User: The target is the PB1 domain of human protein kinase C zeta type.

Target sequence: RVRLKAHYGGDIFITSVDAATTFEELCEEVRDMCRLHQQHPLTLKWVDSEGDPCTVSSQMELEEAFRLARQCRDEGLIIHVFPS

Starting antibody Fv, numbered sequentially along each chain: VH: QVQLVQSGAEVKKPGASVKVSCKGSGYNFDRGSLHWVRQAPGQRLEWIGEIRLKKGDTYYNQKFKGRVTLTVDISASTAYMELSSLRSEDTAVYYCARPFWEDGAKDLTWVWGQGTLVTVSS VL: DVVMTQSPLSLPVTPGEPASISCRSSQSLLNDGGGTFLNWYLQKPGQSPQLLIYGVSRRASGVPDRFSGSGSGTDFTLKISRVEAEDVGVYYCMQASKTPYTFGQGTKVEIK

Structure prediction before any mutation:
Amino acid sequence: RVRLKAHYGGDIFITSVDAATTFEELCEEVRDMCRLHQQHPLTLKWVDSEGDPCTVSSQMELEEAFRLARQCRDEGLIIHVFPS
Amino acid sequence: QVQLVQSGAEVKKPGASVKVSCKGSGYNFDRGSLHWVRQAPGQRLEWIGEIRLKKGDTYYNQKFKGRVTLTVDISASTAYMELSSLRSEDTAVYYCARPFWEDGAKDLTWVWGQGTLVTVSS
Amino acid sequence: DVVMTQSPLSLPVTPGEPASISCRSSQSLLNDGGGTFLNWYLQKPGQSPQLLIYGVSRRASGVPDRFSGSGSGTDFTLKISRVEAEDVGVYYCMQASKTPYTFGQGTKVEIK
């Protein structure tokens, strides 16, 4: 399981997700966790090892984010949540 | 394939209760939300309420004050709407429905059950 | 409750021509957390409703680009640039910005 820190509205929400979690499932978890309107579109950006915000908008990009985080021995992902 | 399949039609007398089921398949039923909406013959759609599936939080249209209860059985992938103290004006088709995001979470759709006719007559 | 008012209530159309449906809300639909949650649905005869437009102007998954939505505040419009035979049915606007969520009366679109 992978720790997820979601930053939204100045708050930090913490959960764990399965490494096999799909991008669509992740977004649904984020909406629930942040108590966002279920019809609210989201933009997610994960923070890489250099502190740079990188957009994650697909399953492929999510898998790459997990892979890069593991390579840098990070114990989880930091995600910034932007309702649009 | 994501699907919502509802229980069959019911005929009830005034004062009785009805419990309509909505079984989900093709996705993980333990997250997101599920809505209930009804449509009386020839009338507009009417929102009844919403249940957030993970925690069971419920939100109700005040119009149904104290008469409606939304529940979920996660292990059976089934949600329920119970409406009590039935009146003839409760005759309607009852739908369960939920929002669902596709294509990298940028395309929204709604999945609807097929509807359940509840007829309340003396 | 927010009252949603549609016009016209009946809209006979000729295939290939444009159609336009108006929806007005009794209150602004700007949600406290931002965003305007105004949806359009089509209910074809004998079917469950299907989402066409959400968030005022965003097309739902699989909806053809001949459907478009616009508006702000209390005034909203659904346009069909070129009506096709499969577009017949009743169109509803619905607001999900303020609880309880509420629907318009419906606009019956039919081929004349």
């Amino acid at each position: 399981r992978v720790r997820l820190k979601a930053h939204y509205g100045g708050d930090i929400f913490i959960t764990s997700v399965d490494a096999a979690t799909t991008f669509e499932e992740l977004c649904e978890e984020v909406r629930d966790m942040c108590r966002l309107h279920q019809q609210h579109p989201l933009t997610l950006k994960w923070v890489d090892s250099e502190g740079d915000p990188c957009t994650v908008s697909s399953q492929m990009e999510l898998e790459e984010a997990f892979r890069l985080a593991r390579q840098c021995r990070d114990e989880g992902l930091i995600i910034h949540v932007f309702p649009s | 394939q994501v699907q919502l399949v509802q229980s069959g039609a019911e005929v009830k007398k005034p004062g009785a209760s009805v419990k309509v089921s909505c079984k989900g398949s093709g996705y993980n039923f333990d997250r997101g939300s599920l809505h209930w909406v009804r449509q009386a013959p020839g009338q507009r759609l009417e929102w009844i309420g919403e249940i957030r599936l993970k925690k069971g939080d419920t939100y109700y249209n005040q119009k149904f004050k104290g008469r409606v209860t939304l529940t979920v059985d996660i292990s059976a992938s089934t949600a329920y709407m119970e409406l009590s103290s039935l009146r003839s004006e409760d005759t309607a088709v009852y739908y369960c429905a939920r929002p669902f995001w596709e294509d990298g979470a940028k395309d929204l759709t709604w999945v609807w059950g097929q509807g359940t006719l509840v007829t309340v007559s003396s | 409750d927010v009252v949603m008012t549609q016009s016209p209530l009946s809209l006979p159309v000729t295939p290939g021509e444009p159609a336009s449906i108006s929806c007005r809300s009794s209150q602004s639909l700007l949600n406290d957390g931002g965003g305007t949650f105004l949806n359009w649905y089509l209910q074809k005869p004998g079917q469950s409703p299907q989402l066409l437009i959400y968030g005022v102007s965003r097309r739902a998954s699989g909806v053809p680009d001949r459907f478009s939505g616009s508006g702000s505040g209390t005034d909203f419009t659904l346009k069909i640039s070129r009506v096709e035979a499969e577009d017949v049915g009743v169109y509803y606007c619905m607001q999900a910005s303020k609880t309880p969520y509420t629907f318009g009366q419906g606009t019956k679109v039919e081929i004349k």

All structures and outcomes here are computational predictions about the interface, not measurements.

What does heavy-chain S33P/A105D with light-chain G35Y do?

Model: It is predicted to improve binding and becomes the parent for the next mutant. In CDR-H3, D105 keeps alanine's contact with target C27, adds F23 and forms a salt bridge with target R31. Heavy-chain P33 settles against target Q38, while light-chain Y35 meets target H40 and hydrogen-bonds to the P83 backbone. Charge pairing and fuller packing plausibly contribute, but no mutation can be credited alone.

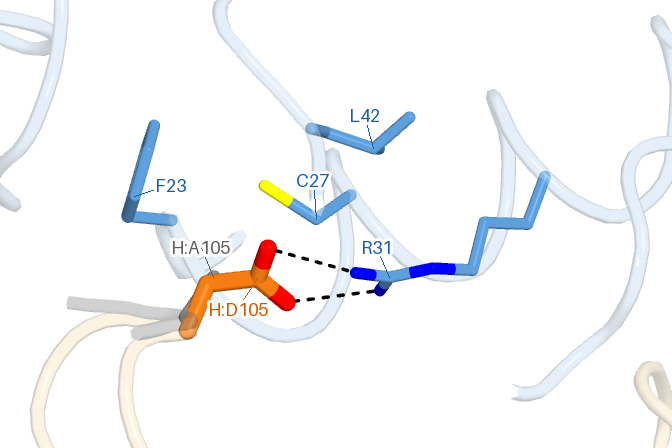
Heavy-chain A105D, with the old side chain gray, the new one orange, and target F23, C27, R31 and L42 blue. Throughout, dashed lines are the polar contacts of just the one model drawn; the text goes by what most predictions agree on, which may be fewer bonds.

User: What about heavy-chain H35T/P99L?

Model: The modelled interaction is essentially unchanged, so the parent stays. T35 gives up histidine's hydrogen bond to target Q38, while L99 rests against Q38 as proline does. New contacts elsewhere, including heavy-chain R52 with the target L36 backbone, may offset the loss.

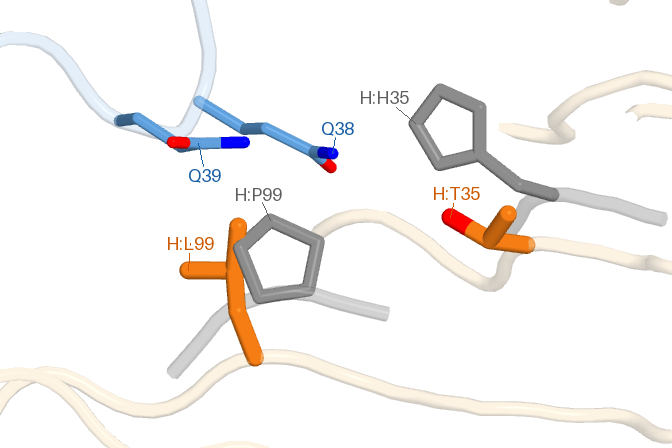
Heavy-chain H35T/P99L beside target Q38 and Q39.

User: And light-chain F37S?

Model: It is computed to be neutral and is not kept. In CDR-L1, phenylalanine lies against the target loop at H37, Q39 and H40. Serine covers less but hydrogen-bonds to H37 and Q39, which suggests that this polar loop accepts bonds in place of ring packing.

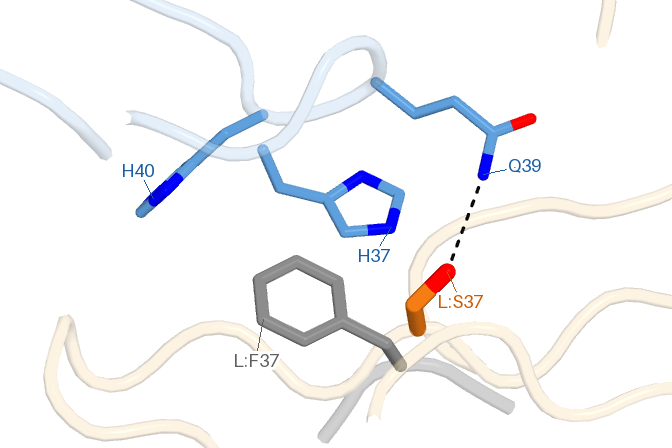
Light-chain F37S with target H37, Q39 and H40.

User: How does heavy-chain W101Y with light-chain Y54N fare?

Model: This pair is expected to hurt. In CDR-H3, W101 spans target R31, Q39, H40 and P41, whereas the smaller tyrosine loses H40 and P41 and moves its backbone hydrogen bond from Q38 to Q39. Light-chain framework position 54 only grazes Q39 either way, so the lost tryptophan is the likelier cause, though it is not isolated.

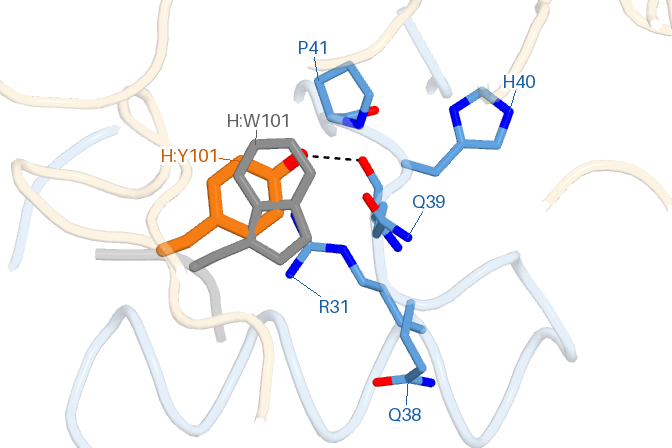
Heavy-chain W101Y among target R31, Q38, Q39, H40 and P41.

User: What happens with light-chain F37Y?

Model: The modelled interaction gets weaker. Tyrosine retains the ring's contacts and even adds a hydrogen bond to target H40, so local contacts do not explain it. The cost may lie elsewhere: heavy-chain W110 loses its bond to target Q39, and light-chain Y35 its bond to the P83 backbone.

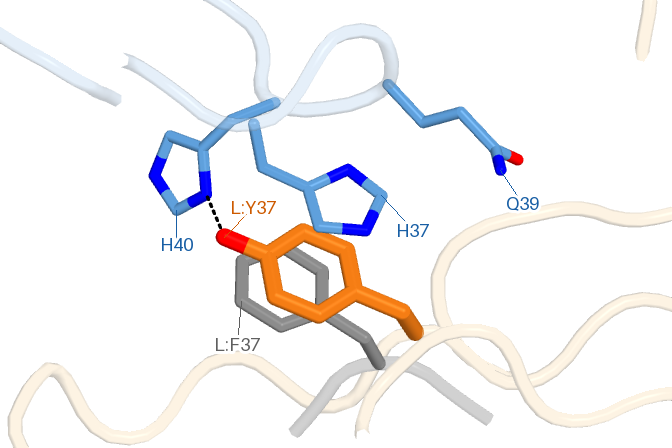
Light-chain F37Y next to target H37, Q39 and H40.

User: And light-chain A96N?

Model: It is computed to be favorable, and this mutant becomes the parent. The CDR-L3 residue keeps its backbone hydrogen bond to target H37, and the new amide bonds to Q39. The gain probably comes from offering that glutamine a polar partner, which alanine's methyl cannot do.

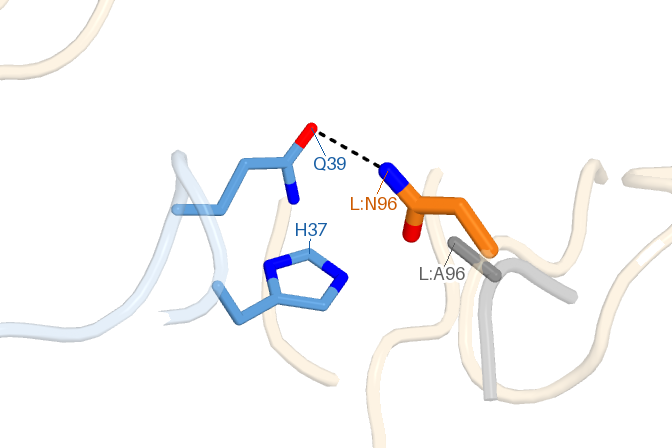
Light-chain A96N with target H37 and Q39.

User: What about heavy-chain W110L with light-chain Y35E?

Model: Together they are predicted to impair binding. Heavy-chain W110 touches and hydrogen-bonds to target Q39, while leucine makes no lasting contact. Light-chain E35 still engages target H40 but loses tyrosine's bonds to the backbone of P83 and S84. Either aromatic residue's reach could matter.

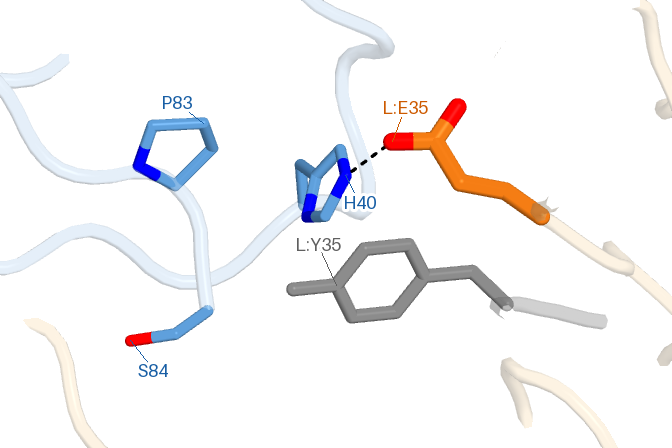
Light-chain Y35E near target H40, P83 and S84.

User: How about heavy-chain G104R with light-chain F37E?

Model: That is computed to be unfavorable. Heavy-chain position 104 trades its backbone bond to target E24 for contact with S57. Light-chain E37 bonds to target H40 but gives up the ring's packing along that loop. The antibody also shifts on the target, making the cause hard to assign.

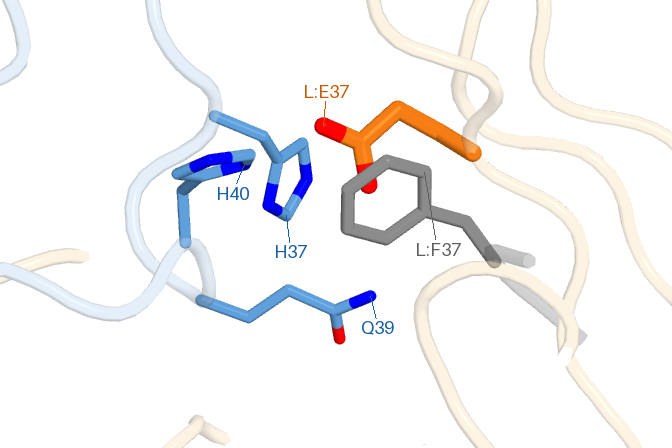
Light-chain F37E alongside target H37, Q39 and H40.

User: What does light-chain F37L do?

Model: The modelled interaction gets much weaker. Leucine holds on to target H37 but not Q39 or H40, and heavy-chain H35, E50 and P99 lose contacts with target Q38. Since serine is tolerated in an earlier parent, size alone is an unlikely explanation. Leucine may suffer from offering neither a broad ring nor side-chain hydrogen bonds.

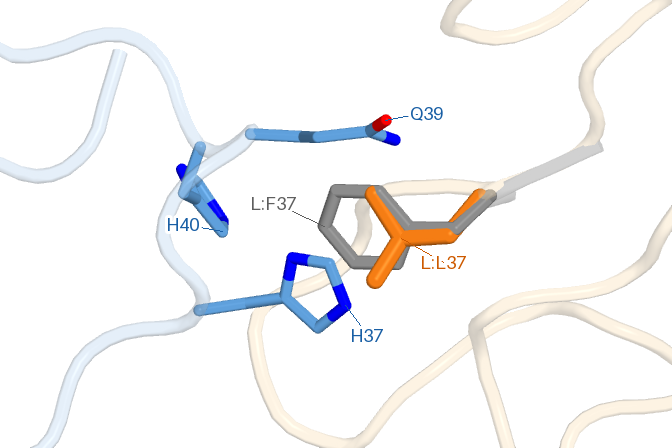
Light-chain F37L with target H37, Q39 and H40.

User: And heavy-chain K55Y with light-chain G33N?

Model: This pair is expected to help, and both mutations join the parent. In CDR-H2, K55 has no stable partner, whereas tyrosine lies against D32 and M33 on the target helix. Nearby, heavy-chain R52 gains contacts with target D32 and R35. Light-chain N33 only brushes target H40 and P83, and light-chain F37 slips off Q39 and H40. Better coverage of the helix seems the likelier reason, although the mutations are not separated.

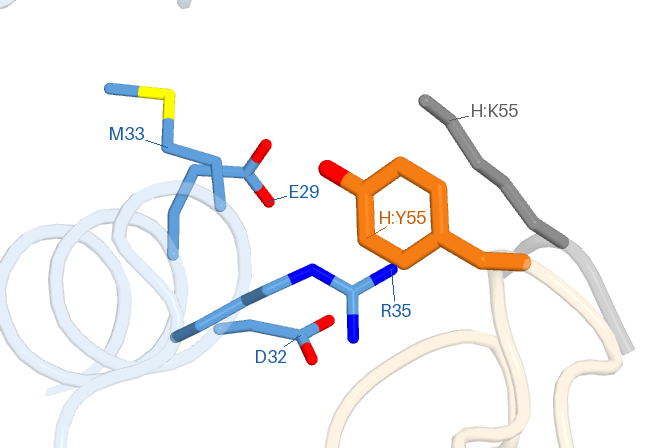
Heavy-chain K55Y beside target E29, D32, M33 and R35.

User: What comes of heavy-chain G32K with light-chain N33H/R58V?

Model: It is predicted to impair binding severely. Heavy-chain K32 gains a salt bridge to target E28 but loses glycine's backbone bond to D32, and heavy-chain R52 loses its bonds to that aspartate too. Light-chain H33 meets target P83, while V58 loses a marginal contact with P41. Disruption around target D32 may outweigh the gains, but any of the mutations could contribute.

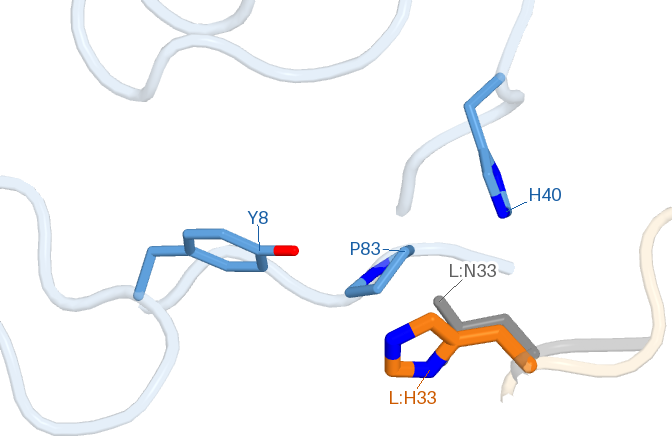
Light-chain N33H with target Y8, H40 and P83.

User: How does heavy-chain R31E/D57E with light-chain N39Y fare?

Model: It is computed to be highly unfavorable. The antibody cannot be placed reliably, so its new contacts are unknown. In the parent, heavy-chain R31 pairs with target E29, heavy-chain D57 with target R35, and light-chain N39 with target Q39. Glutamate facing the acidic helix could be repelled, and the other, larger replacements might not fit.

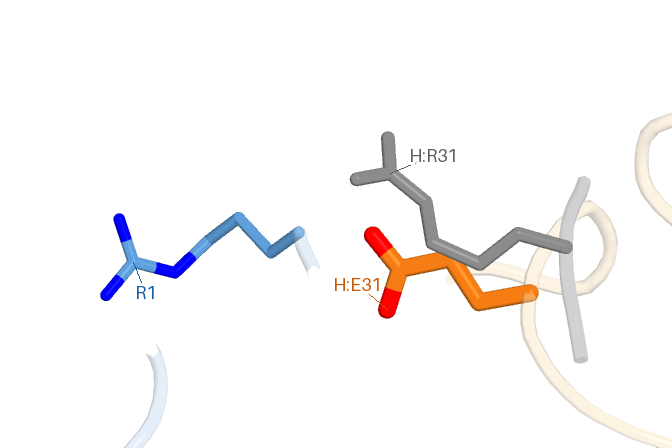
Heavy-chain R31E with target R1, the old binder overlaid on the new pose.

User: What about heavy-chain R31G/D103A with light-chain Y35Q?

Model: The modelled interaction weakens. Heavy-chain G31 loses arginine's packing against target E28 and its salt bridge to E29, while A103 preserves the backbone bond to target E24. Light-chain Q35 engages target H40 but lacks tyrosine's contacts with P41 and the Q39 backbone. The arginine and tyrosine therefore look like the costlier losses.

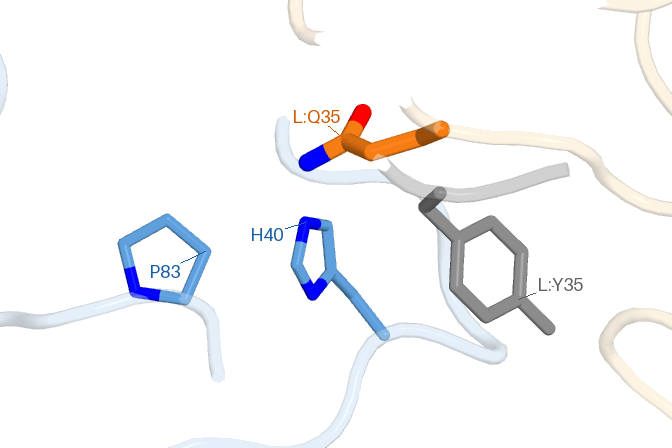
Light-chain Y35Q with target H40 and P83, the old binder overlaid on the new pose.

User: And light-chain N96A?

Model: This reversion is expected to make little difference, and the parent keeps N96. Alanine retains the backbone bond to target H37 and loses the bond to Q39. Meanwhile, light-chain F37 regains target Q39 and H40, and light-chain N33 bonds to H40. Such compensation may explain why asparagine matters less here than in the earlier parent.

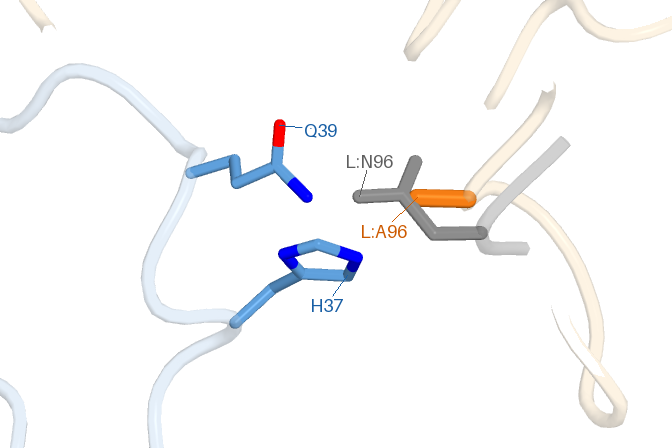
Light-chain N96A beside target H37 and Q39.

User: What does light-chain N33D/F37Y/N96S do?

Model: It is predicted to impair binding. S96 swaps the bond to target Q39 for another to H37, Y37 adds packing against Q39, and D33 stays peripheral. Heavy-chain P33, R52 and W101 lose contacts with target Q38, D32 and P41, respectively. The result agrees with F37Y alone, though it cannot be pinned on that mutation.

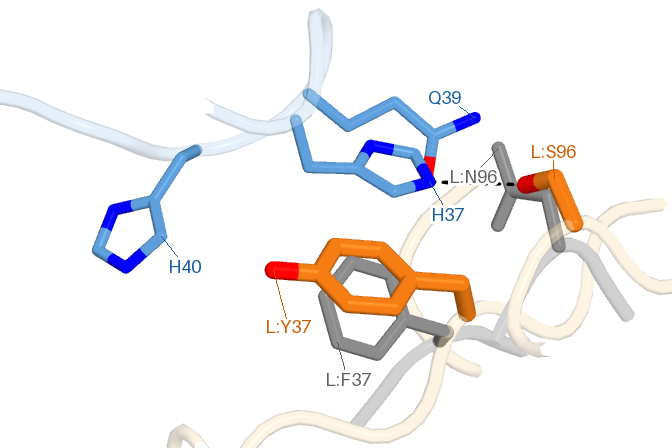
Light-chain F37Y/N96S with target H37, Q39 and H40.

User: How about heavy-chain Y55K with light-chain N96T?

Model: This mutant is expected to hurt. Light-chain T96 still bonds to target H37 and Q39, but heavy-chain K55 loses tyrosine's hold on target D32 and M33. Heavy-chain G32 and R52 also lose hydrogen bonds to D32. That supports a role for Y55 without isolating it.

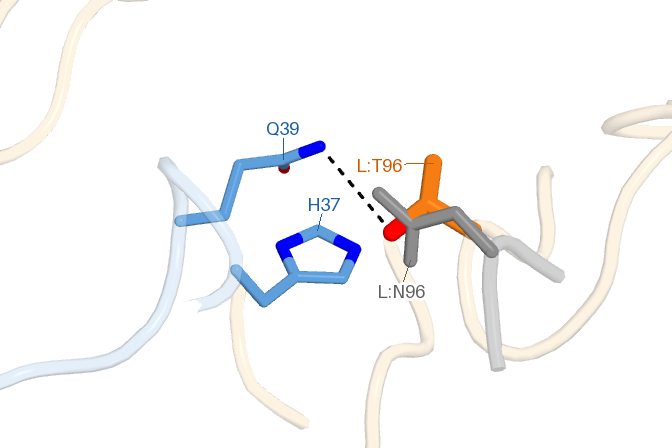
Light-chain N96T near target H37 and Q39.

User: And heavy-chain R98Y/W110S?

Model: The pair is computed to be unfavorable. R98 forms a salt bridge with target E28, and W110 touches and bonds to target Q39, while neither replacement keeps a steady contact. Heavy-chain R31 moves its salt bridge from target E29 to E28, apparently without making up the difference.

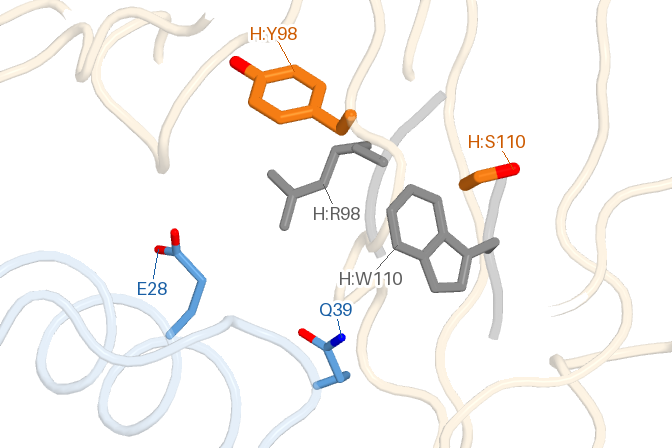
Heavy-chain R98Y/W110S with target E28 and Q39.

User: What happens with heavy-chain R52D?

Model: The modelled interaction gets far weaker, and no dependable binding arrangement emerges. In the parent, R52 bonds to both the side chain and backbone of target D32 and lies against target R35 despite their like charges. Aspartate is shorter and would present acid to acid at D32, a plausible reason for the loss.

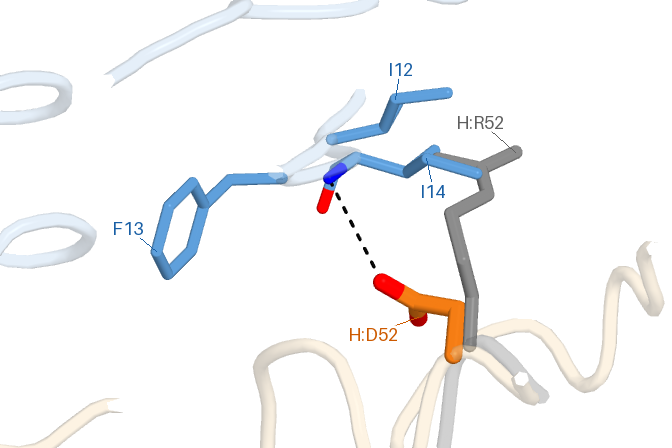
Heavy-chain R52D with target I12, F13 and I14, the old binder overlaid on the new pose.

User: Which design comes out best overall?

Model: The one carrying heavy-chain S33P/K55Y/A105D and light-chain G33N/G35Y/A96N. It is predicted to bind far better than the start, with a confidently modelled interface.

Its sequence: VH: QVQLVQSGAEVKKPGASVKVSCKGSGYNFDRGPLHWVRQAPGQRLEWIGEIRLKYGDTYYNQKFKGRVTLTVDISASTAYMELSSLRSEDTAVYYCARPFWEDGDKDLTWVWGQGTLVTVSS VL: DVVMTQSPLSLPVTPGEPASISCRSSQSLLNDNGYTFLNWYLQKPGQSPQLLIYGVSRRASGVPDRFSGSGSGTDFTLKISRVEAEDVGVYYCMQNSKTPYTFGQGTKVEIK

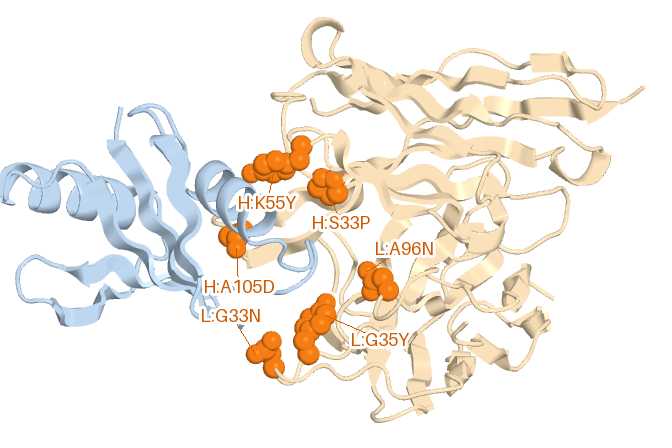
The final complex, with the target pale blue, the binder pale orange, and side chains that differ from the start as orange spheres.

User: What does this target want from a binder?

Model: Along the target helix, the predictions favor complementary charges. Heavy-chain R31, R52, K54 and R98 meet the acidic patch of target E28, E29 and D32, while heavy-chain D105 and D57 pair with target R31 and R35. Among these, R52 has the most direct support. The favored design also keeps heavy-chain G32, whose backbone bonds to target D32, and lays heavy-chain Y55 over target D32 and M33.

On the target loop from H37 to P41, they favor broad rings and hydrogen-bonding groups: heavy-chain W101 and W110, and light-chain Y35 and N39, although the evidence comes from combined mutations. Light-chain N96 is expected to help in one parent and matter little in another. Light-chain position 37 suits phenylalanine and tolerates serine.

The predictions argue against leucine or tyrosine at that position, against acidic residues facing the target's acidic patch, and against shrinking the tryptophans. They also favor judging the whole interface, since a new hydrogen bond or salt bridge can come with larger losses elsewhere.